# Antibody Fv variants against a phosphotransferase IIA subunit

The target is the lactose/cellobiose-specific IIA subunit of the phosphotransferase system, from Lactobacillales.

Target sequence: MEDEEKIIMQLIIHGGDARAFSMKAIQAAEKGEFTEANQLMGEARTSLNKAHDLQTTIIQEEIRGKSTSTTLLMVHAQDHVMNAMTVRDLAEHLIQLREEVHLFRAHKMSQEGIA

Starting Fv, numbered sequentially along each chain: VH: QVQLVQSGAEVKKPGASVKVSCKASGYTYTNIYIEWVRQAPRQGLEWMGEIFRSNGFTSLNQKFKDRVTMTRDTSTSTVYMELSSLRSEDTAVYYCARLVPPGENAYWGQGTLVTVSS VL: DIVMTQTPLSLSVTPGQPASISCRSSQSLLNSYWNRWLYWYLHKPGQPPQLLIFEISNRKSGVPDRFSGSGSGTDFTLKISRVEAEDVGVYYCMQISSSPYTFGGGTKVEIK

This is the structural model for those sequences.
Amino acid sequence: MEDEEKIIMQLIIHGGDARAFSMKAIQAAEKGEFTEANQLMGEARTSLNKAHDLQTTIIQEEIRGKSTSTTLLMVHAQDHVMNAMTVRDLAEHLIQLREEVHLFRAHKMSQEGIA
Amino acid sequence: QVQLVQSGAEVKKPGASVKVSCKASGYTYTNIYIEWVRQAPRQGLEWMGEIFRSNGFTSLNQKFKDRVTMTRDTSTSTVYMELSSLRSEDTAVYYCARLVPPGENAYWGQGTLVTVSS
Amino acid sequence: DIVMTQTPLSLSVTPGQPASISCRSSQSLLNSYWNRWLYWYLHKPGQPPQLLIFEISNRKSGVPDRFSGSGSGTDFTLKISRVEAEDVGVYYCMQISSSPYTFGGGTKVEIK
């Protein structure tokens, strides 16, 4: 169905955006820019919520008895979303770790009078 | 820095259509939805639907599905909401907005008053 | 559709006194994947709505620290520790957990 193909393409876009935002958030955290990193993680989460909402729509249509088929394109879209979820989950931990490292370095420099 | 600028107020008769424009400035990213929200006199806010700027994909509130069309023009960074078969209860201020914010980046247009009267 | 119920419908507050606004959703805005799809807006006459709080508890840049948000699941609260004249307007909660996106009915805050 053409509407299903449009939804599948949106899933691929949202997965790709969520992954890209997560990677950019890690990069911001590496530079000590934690406000920006958290904003970028907000973008990743929003993209994934859109994907979830679209997946819910497909599931509800299947429950109502409308036929759906499994295609390689649908599998590809699910791969994008699942990959993005994994990257987002890991990015949250990496950003937290970078923040702890940043605070430790700031504390050590304060003890040495470097500030 | 990001602005959403809407077209001016309109007065329409019942049964007519209205098309409201929303031009984005300051955006460099087109993988976002622009939302449409309205507020009738003495009422709350009501979400009408959304359009994805980069490819025109739409999701519409079921209440308006048969009467609302949303389109976009990428060359002018403008999205449009057209409401047909207007009734007096469609009198409202219509807003375009980025409601699904990536954190604190929500933005609203200035609003467009549409008055439907005989 | 997720129904967002705000209480009270209006609030008259002496300047400098606290205010509290409740927002309840008809179903959980949490899921195993995500948990922060609740926003607070202030709508002043003649202006578009202004974002105050995003993702339940995060203040937008420039919003005074007298505003705070809290809650989870179905129960959410906006607090103003000391109401000032510039805080007058209608406050709305909004969910973006599921389409269609829905707003609470609004809470009018007045100085008295």

All structures and binding effects here are inferred by computation rather than measured.

## Heavy E35A and heavy E104L

Heavy E35 in CDR-H1 only grazes target K50, while heavy E104 in CDR-H3 hydrogen-bonds to target Q39. Per the model, changing them to alanine and leucine probably impairs recognition severely compared with the starting design, which remains the current lead. No reliable pose emerges. Leucine cannot keep the side-chain hydrogen bond, and alanine may leave a gap within the Fv, but either mutation could be responsible.

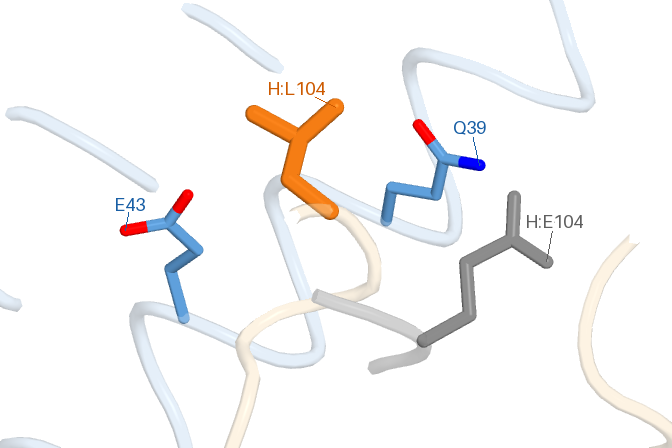
Heavy E104L laid onto the earlier design's pose, with the old side chain gray, the new one orange, and target Q39 and E43 blue. In every panel, a dashed line is a polar contact in that particular model; the text follows the consensus of the predictions, so the two can differ.

## Heavy N31I and light I96G

Heavy N31 in CDR-H1 rests against target D17 and hydrogen-bonds to it. Light I96 in CDR-L3 makes a backbone hydrogen bond to target N49. With isoleucine and glycine in their places, the predicted hold on the target is far looser than the current lead's. The new contacts are uncertain. Isoleucine lacks a side-chain donor for D17 and glycine may loosen its loop, though their effects cannot be separated.

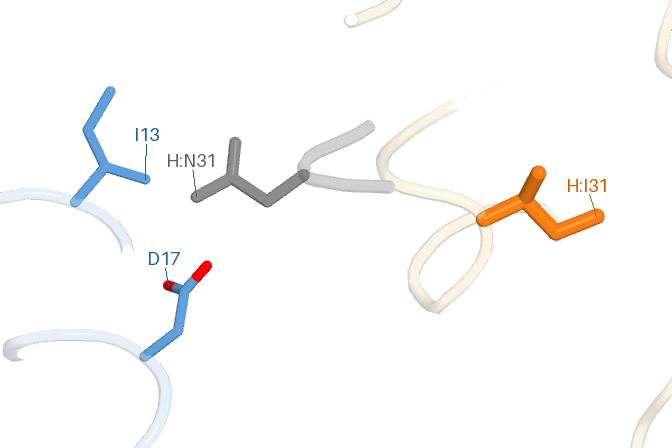
Heavy N31I laid onto the earlier pose, with target I13 and D17.

## Heavy N31D

This mutation turns the amide that bonds to target D17 into a carboxylate of similar shape. According to the prediction, the variant binds far worse than the current lead. It finds no convincing placement. The likely reason is that a hydrogen-bond donor gives way to a negative charge facing another negative charge.

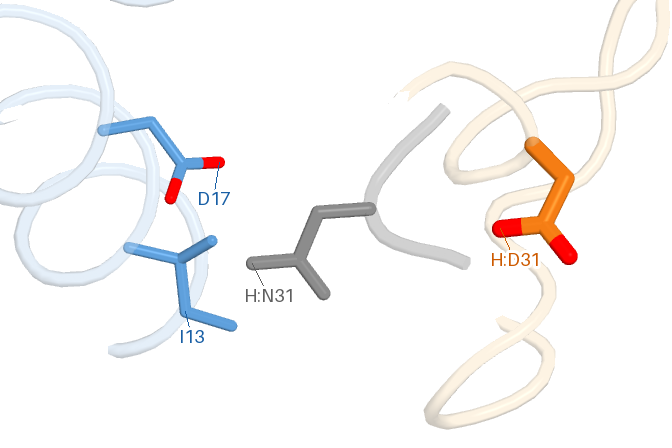
Heavy N31D overlaid on the earlier pose, with target I13 and D17.

## Light E55P

Light E55 in CDR-L2 forms a salt bridge with target R45. Per the model, proline here probably impairs recognition greatly relative to the current lead. The binding geometry is unresolved. Proline cannot pair with arginine and also restricts the backbone, so lost charge and a distorted loop are both plausible causes.

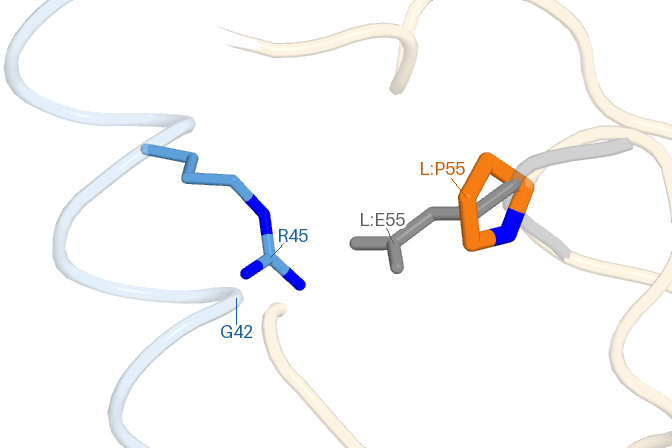
Light E55P laid onto the earlier pose, with target G42 and R45.

## Heavy N31P and heavy F57Y

Heavy N31 bonds to target D17, and heavy F57 in CDR-H2 lies against target K6, I7, Q10 and L54. The computed effect of proline and tyrosine at these positions is a much looser hold than the current lead's. No new contacts can be trusted. Proline removes the amide, which may be enough given heavy N31D, and the tyrosine hydroxyl may suit the partly hydrophobic patch poorly.

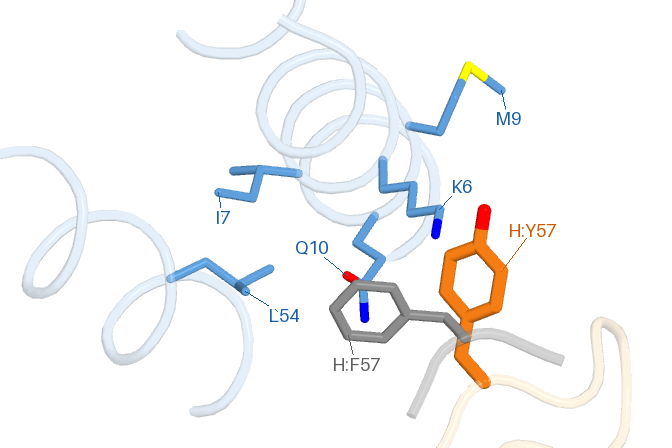
Heavy F57Y with target K6, I7, M9, Q10 and L54.

## Heavy Y33G and light W37V

Heavy Y33 in CDR-H1 hydrogen-bonds to target Q10 and H14 and leans on H14 and K50. Light W37 in CDR-L1 covers target R45, T46 and N49. The variant is predicted to bind far worse than the current lead. The model cannot place it with confidence. Removing both aromatic side chains probably leaves too little surface to fit against the target helices.

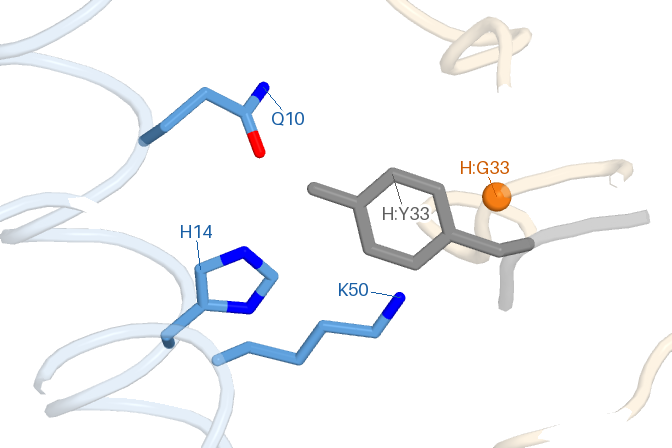
Heavy Y33G with target Q10, H14 and K50.

## Heavy Y33F and light W34Y

Heavy Y33 bonds to target Q10 and H14, and light W34 in CDR-L1 rests on target R45. Both positions stay aromatic. Per the model, recognition probably falls far below that of the current lead. There is no dependable pose. The missing hydroxyl at heavy 33 is a plausible cause, but the smaller ring at light 34 may also contribute.

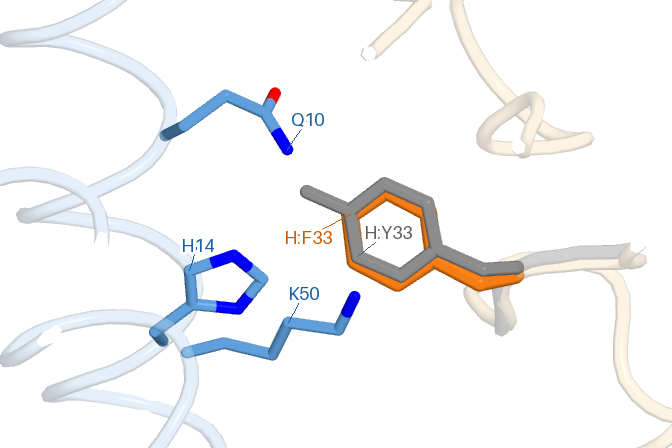
Heavy Y33F overlaid on the earlier pose, with target Q10, H14 and K50.

## Light W34G and light S99R

Light W34 contacts target R45, and light S99 in CDR-L3 makes a backbone hydrogen bond to target D53. With glycine and arginine substituted, the modelled hold is far looser than the current lead's. Arginine could in principle pair with D53, but no credible pose supports this. Its bulk, the loss of the tryptophan ring, or both may account for the result.

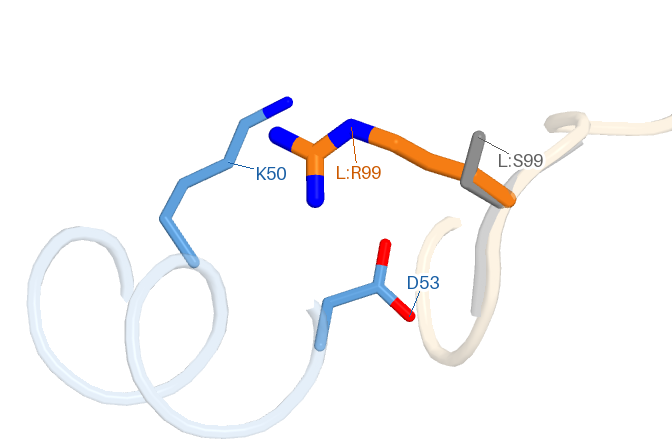
Light S99R laid onto the earlier pose, with target K50 and D53.

## Heavy E50Q and light E55W

Heavy E50 in CDR-H2 forms a salt bridge with target K50, as light E55 does with target R45. According to the prediction, this variant binds much worse than the current lead. Its orientation on the target is uncertain. Both replacements are neutral, which probably deprives these basic target residues of their countercharges.

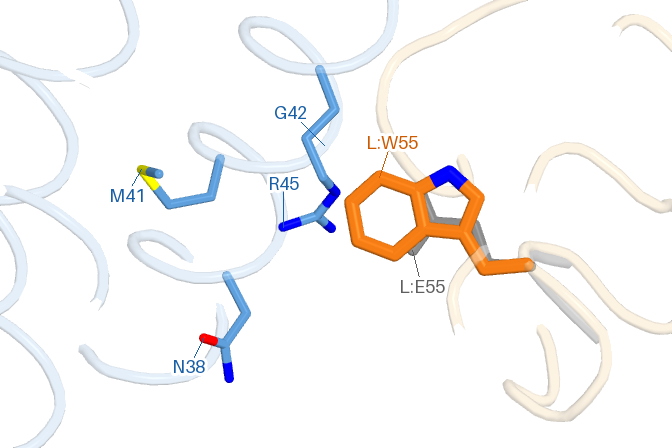
Light E55W overlaid on the earlier pose, with target N38, M41, G42 and R45.

## Light Y101D

Light Y101 in CDR-L3 hydrogen-bonds to target K50. Per the model, aspartate here probably weakens recognition sharply compared with the current lead. No well-defined complex results. Although an acid complements lysine in charge, aspartate may be too short to reach it and may repel heavy E50, which engages the same lysine.

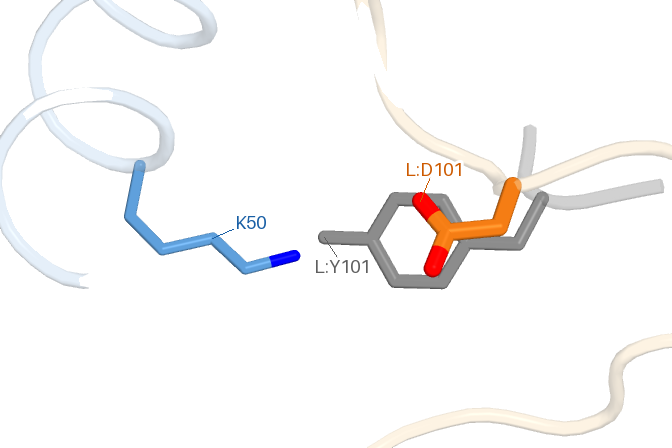
Light Y101D with target K50.

## Light I96S

Light I96 bonds to target N49 through the backbone, and serine makes its side chain small and polar. The predicted effect is a tighter hold on the target, so this variant becomes the current lead.

Light S96 keeps the backbone bond. Elsewhere, light Y33 gains a hydrogen bond to target Q55, and heavy V100 eases away from target K50. The unchanged contact at position 96 does not explain the gain, though serine may let the neighbouring loops settle differently.

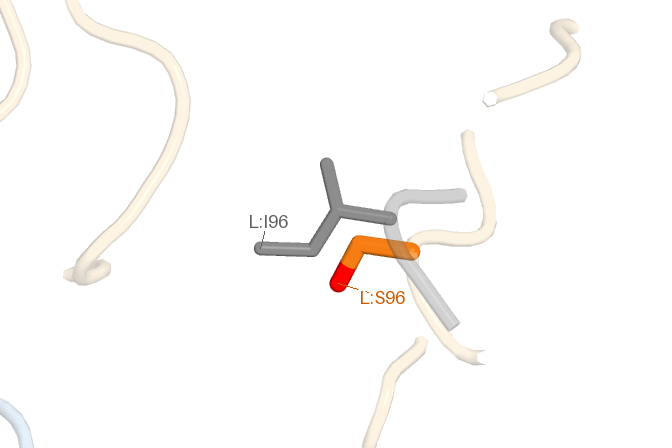
Light I96S, with no target residue near enough to be drawn.

## Heavy V100L and heavy P101G

In the current lead, which carries light I96S, these CDR-H3 residues make only glancing contact: heavy V100 with target T46 and K50, and heavy P101 with T46. According to the prediction, the variant binds better, and both mutations join the current lead.

Heavy L100 now sits against target T46, heavy G101 makes a backbone hydrogen bond to it, and heavy P102 gains contact with target Q39. Leucine reaches farther than valine, while glycine offers flexibility and a backbone NH that proline lacks. These features probably seat the loop more closely, but the credit belongs to the pair.

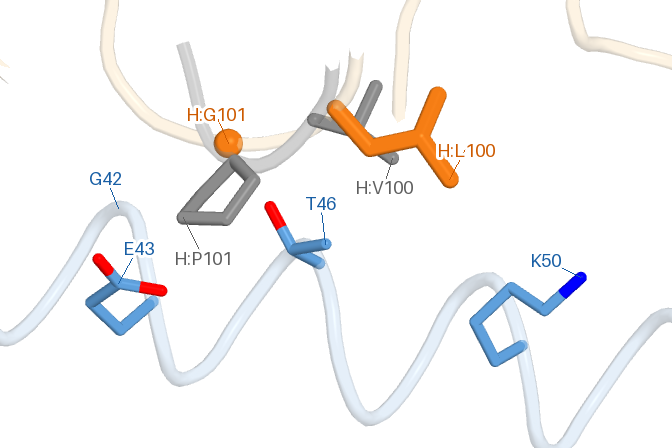
Heavy V100L and P101G with target G42, E43, T46 and K50.

## Heavy Y33E and heavy L100H

Heavy Y33 engages target Q10, H14 and K50, and heavy L100 rests on target T46. Per the model, glutamate and histidine here probably impair recognition severely relative to the current lead. The pose is too uncertain to interpret. Glutamate gives up the ring against H14, and histidine may fit T46 less well than leucine does.

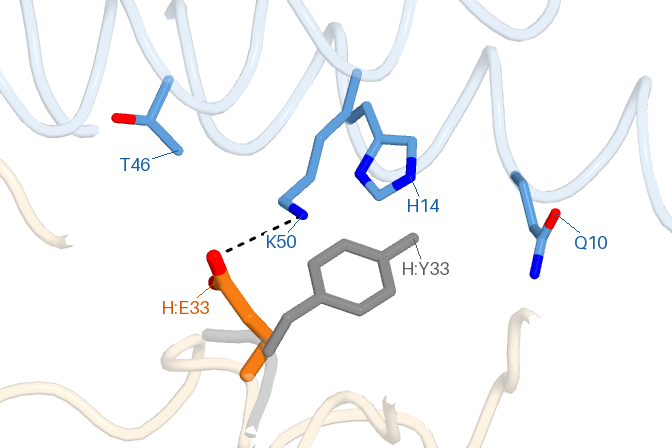
Heavy Y33E with target Q10, H14, T46 and K50.

## Heavy F52I and heavy E104P

Heavy F52 in CDR-H2 lies across target I13 and H14, and heavy E104 now rests against target Q39. With isoleucine and proline, the computed hold is far looser than the current lead's. No binding mode is clearly supported. A branched side chain may replace the flat ring poorly, and proline may reshape CDR-H3.

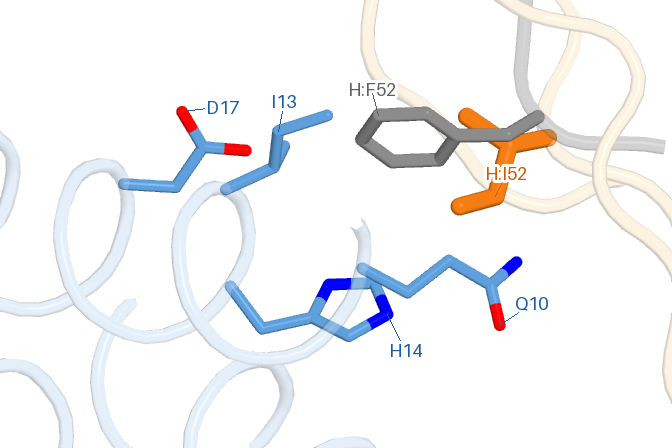
Heavy F52I with target Q10, I13, H14 and D17.

## Heavy Y29S and heavy N55F

In the current lead, heavy Y29 in CDR-H1 lies against target F21 and E43 and hydrogen-bonds to E43. Heavy N55 in CDR-H2 hydrogen-bonds to target Q10. The variant is predicted to bind far worse, and neither mutation is kept.

Heavy S29 has no consistent target contact. Heavy F55 and F57 both meet target M9 and I13, and light S32 gains a hydrogen bond to target H52. However, target Q10 loses its bonds to heavy positions 55 and 33, heavy G101 loses its bond to target T46, and heavy N31 leaves target F21. The added hydrophobic contact apparently cannot offset these losses and the missing tyrosine.

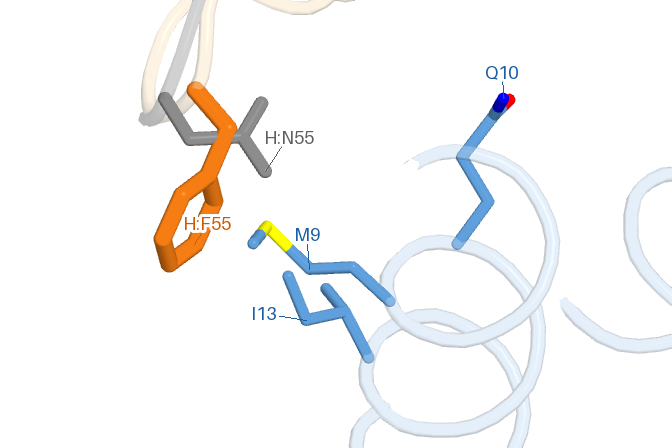
Heavy N55F with target M9, Q10 and I13.

## Light I96S with heavy V100L and P101G

The best design overall carries these three mutations. It is predicted to bind far better than the start, and its interface is modelled with moderate confidence.

Final Fv: VH: QVQLVQSGAEVKKPGASVKVSCKASGYTYTNIYIEWVRQAPRQGLEWMGEIFRSNGFTSLNQKFKDRVTMTRDTSTSTVYMELSSLRSEDTAVYYCARLLGPGENAYWGQGTLVTVSS VL: DIVMTQTPLSLSVTPGQPASISCRSSQSLLNSYWNRWLYWYLHKPGQPPQLLIFEISNRKSGVPDRFSGSGSGTDFTLKISRVEAEDVGVYYCMQSSSSPYTFGGGTKVEIK

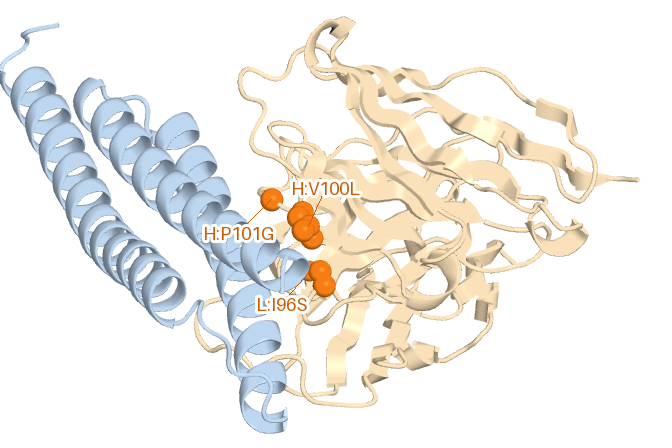
The whole final complex, with the target pale blue, the binder pale orange, and side chains that differ from the start as orange spheres.

## What the predictions favor

The predictions favor matched partners for the charges on the target helices: heavy E50 and the long hydroxyl-bearing light Y101 for target K50, light E55 for target R45, and heavy R98, joined by polar heavy N105, for target E43. Opposite target D17, they favor the neutral amide of heavy N31. Single mutations support heavy N31, light E55 and light Y101 directly, while the other assignments rest on paired mutations or modelled contacts.

Aromatic side chains supply much of the fit. Heavy Y33, F52 and F57 cover the stretch from target I7 to H14, with heavy N55 bonding to target Q10. Heavy Y29 meets target F21, and light W37 meets target N49. Near target T46, the favored pair is leucine at heavy 100 and glycine at heavy 101. Serine is preferred to isoleucine at light 96, although it has no clear target contact in the final model.

The predictions argue against aspartate at heavy 31 or light 101, removing the salt-bridging acids, shrinking the interface aromatics, introducing proline at the contact positions tested, and trading the hydrogen bonds around target Q10 for hydrophobic bulk.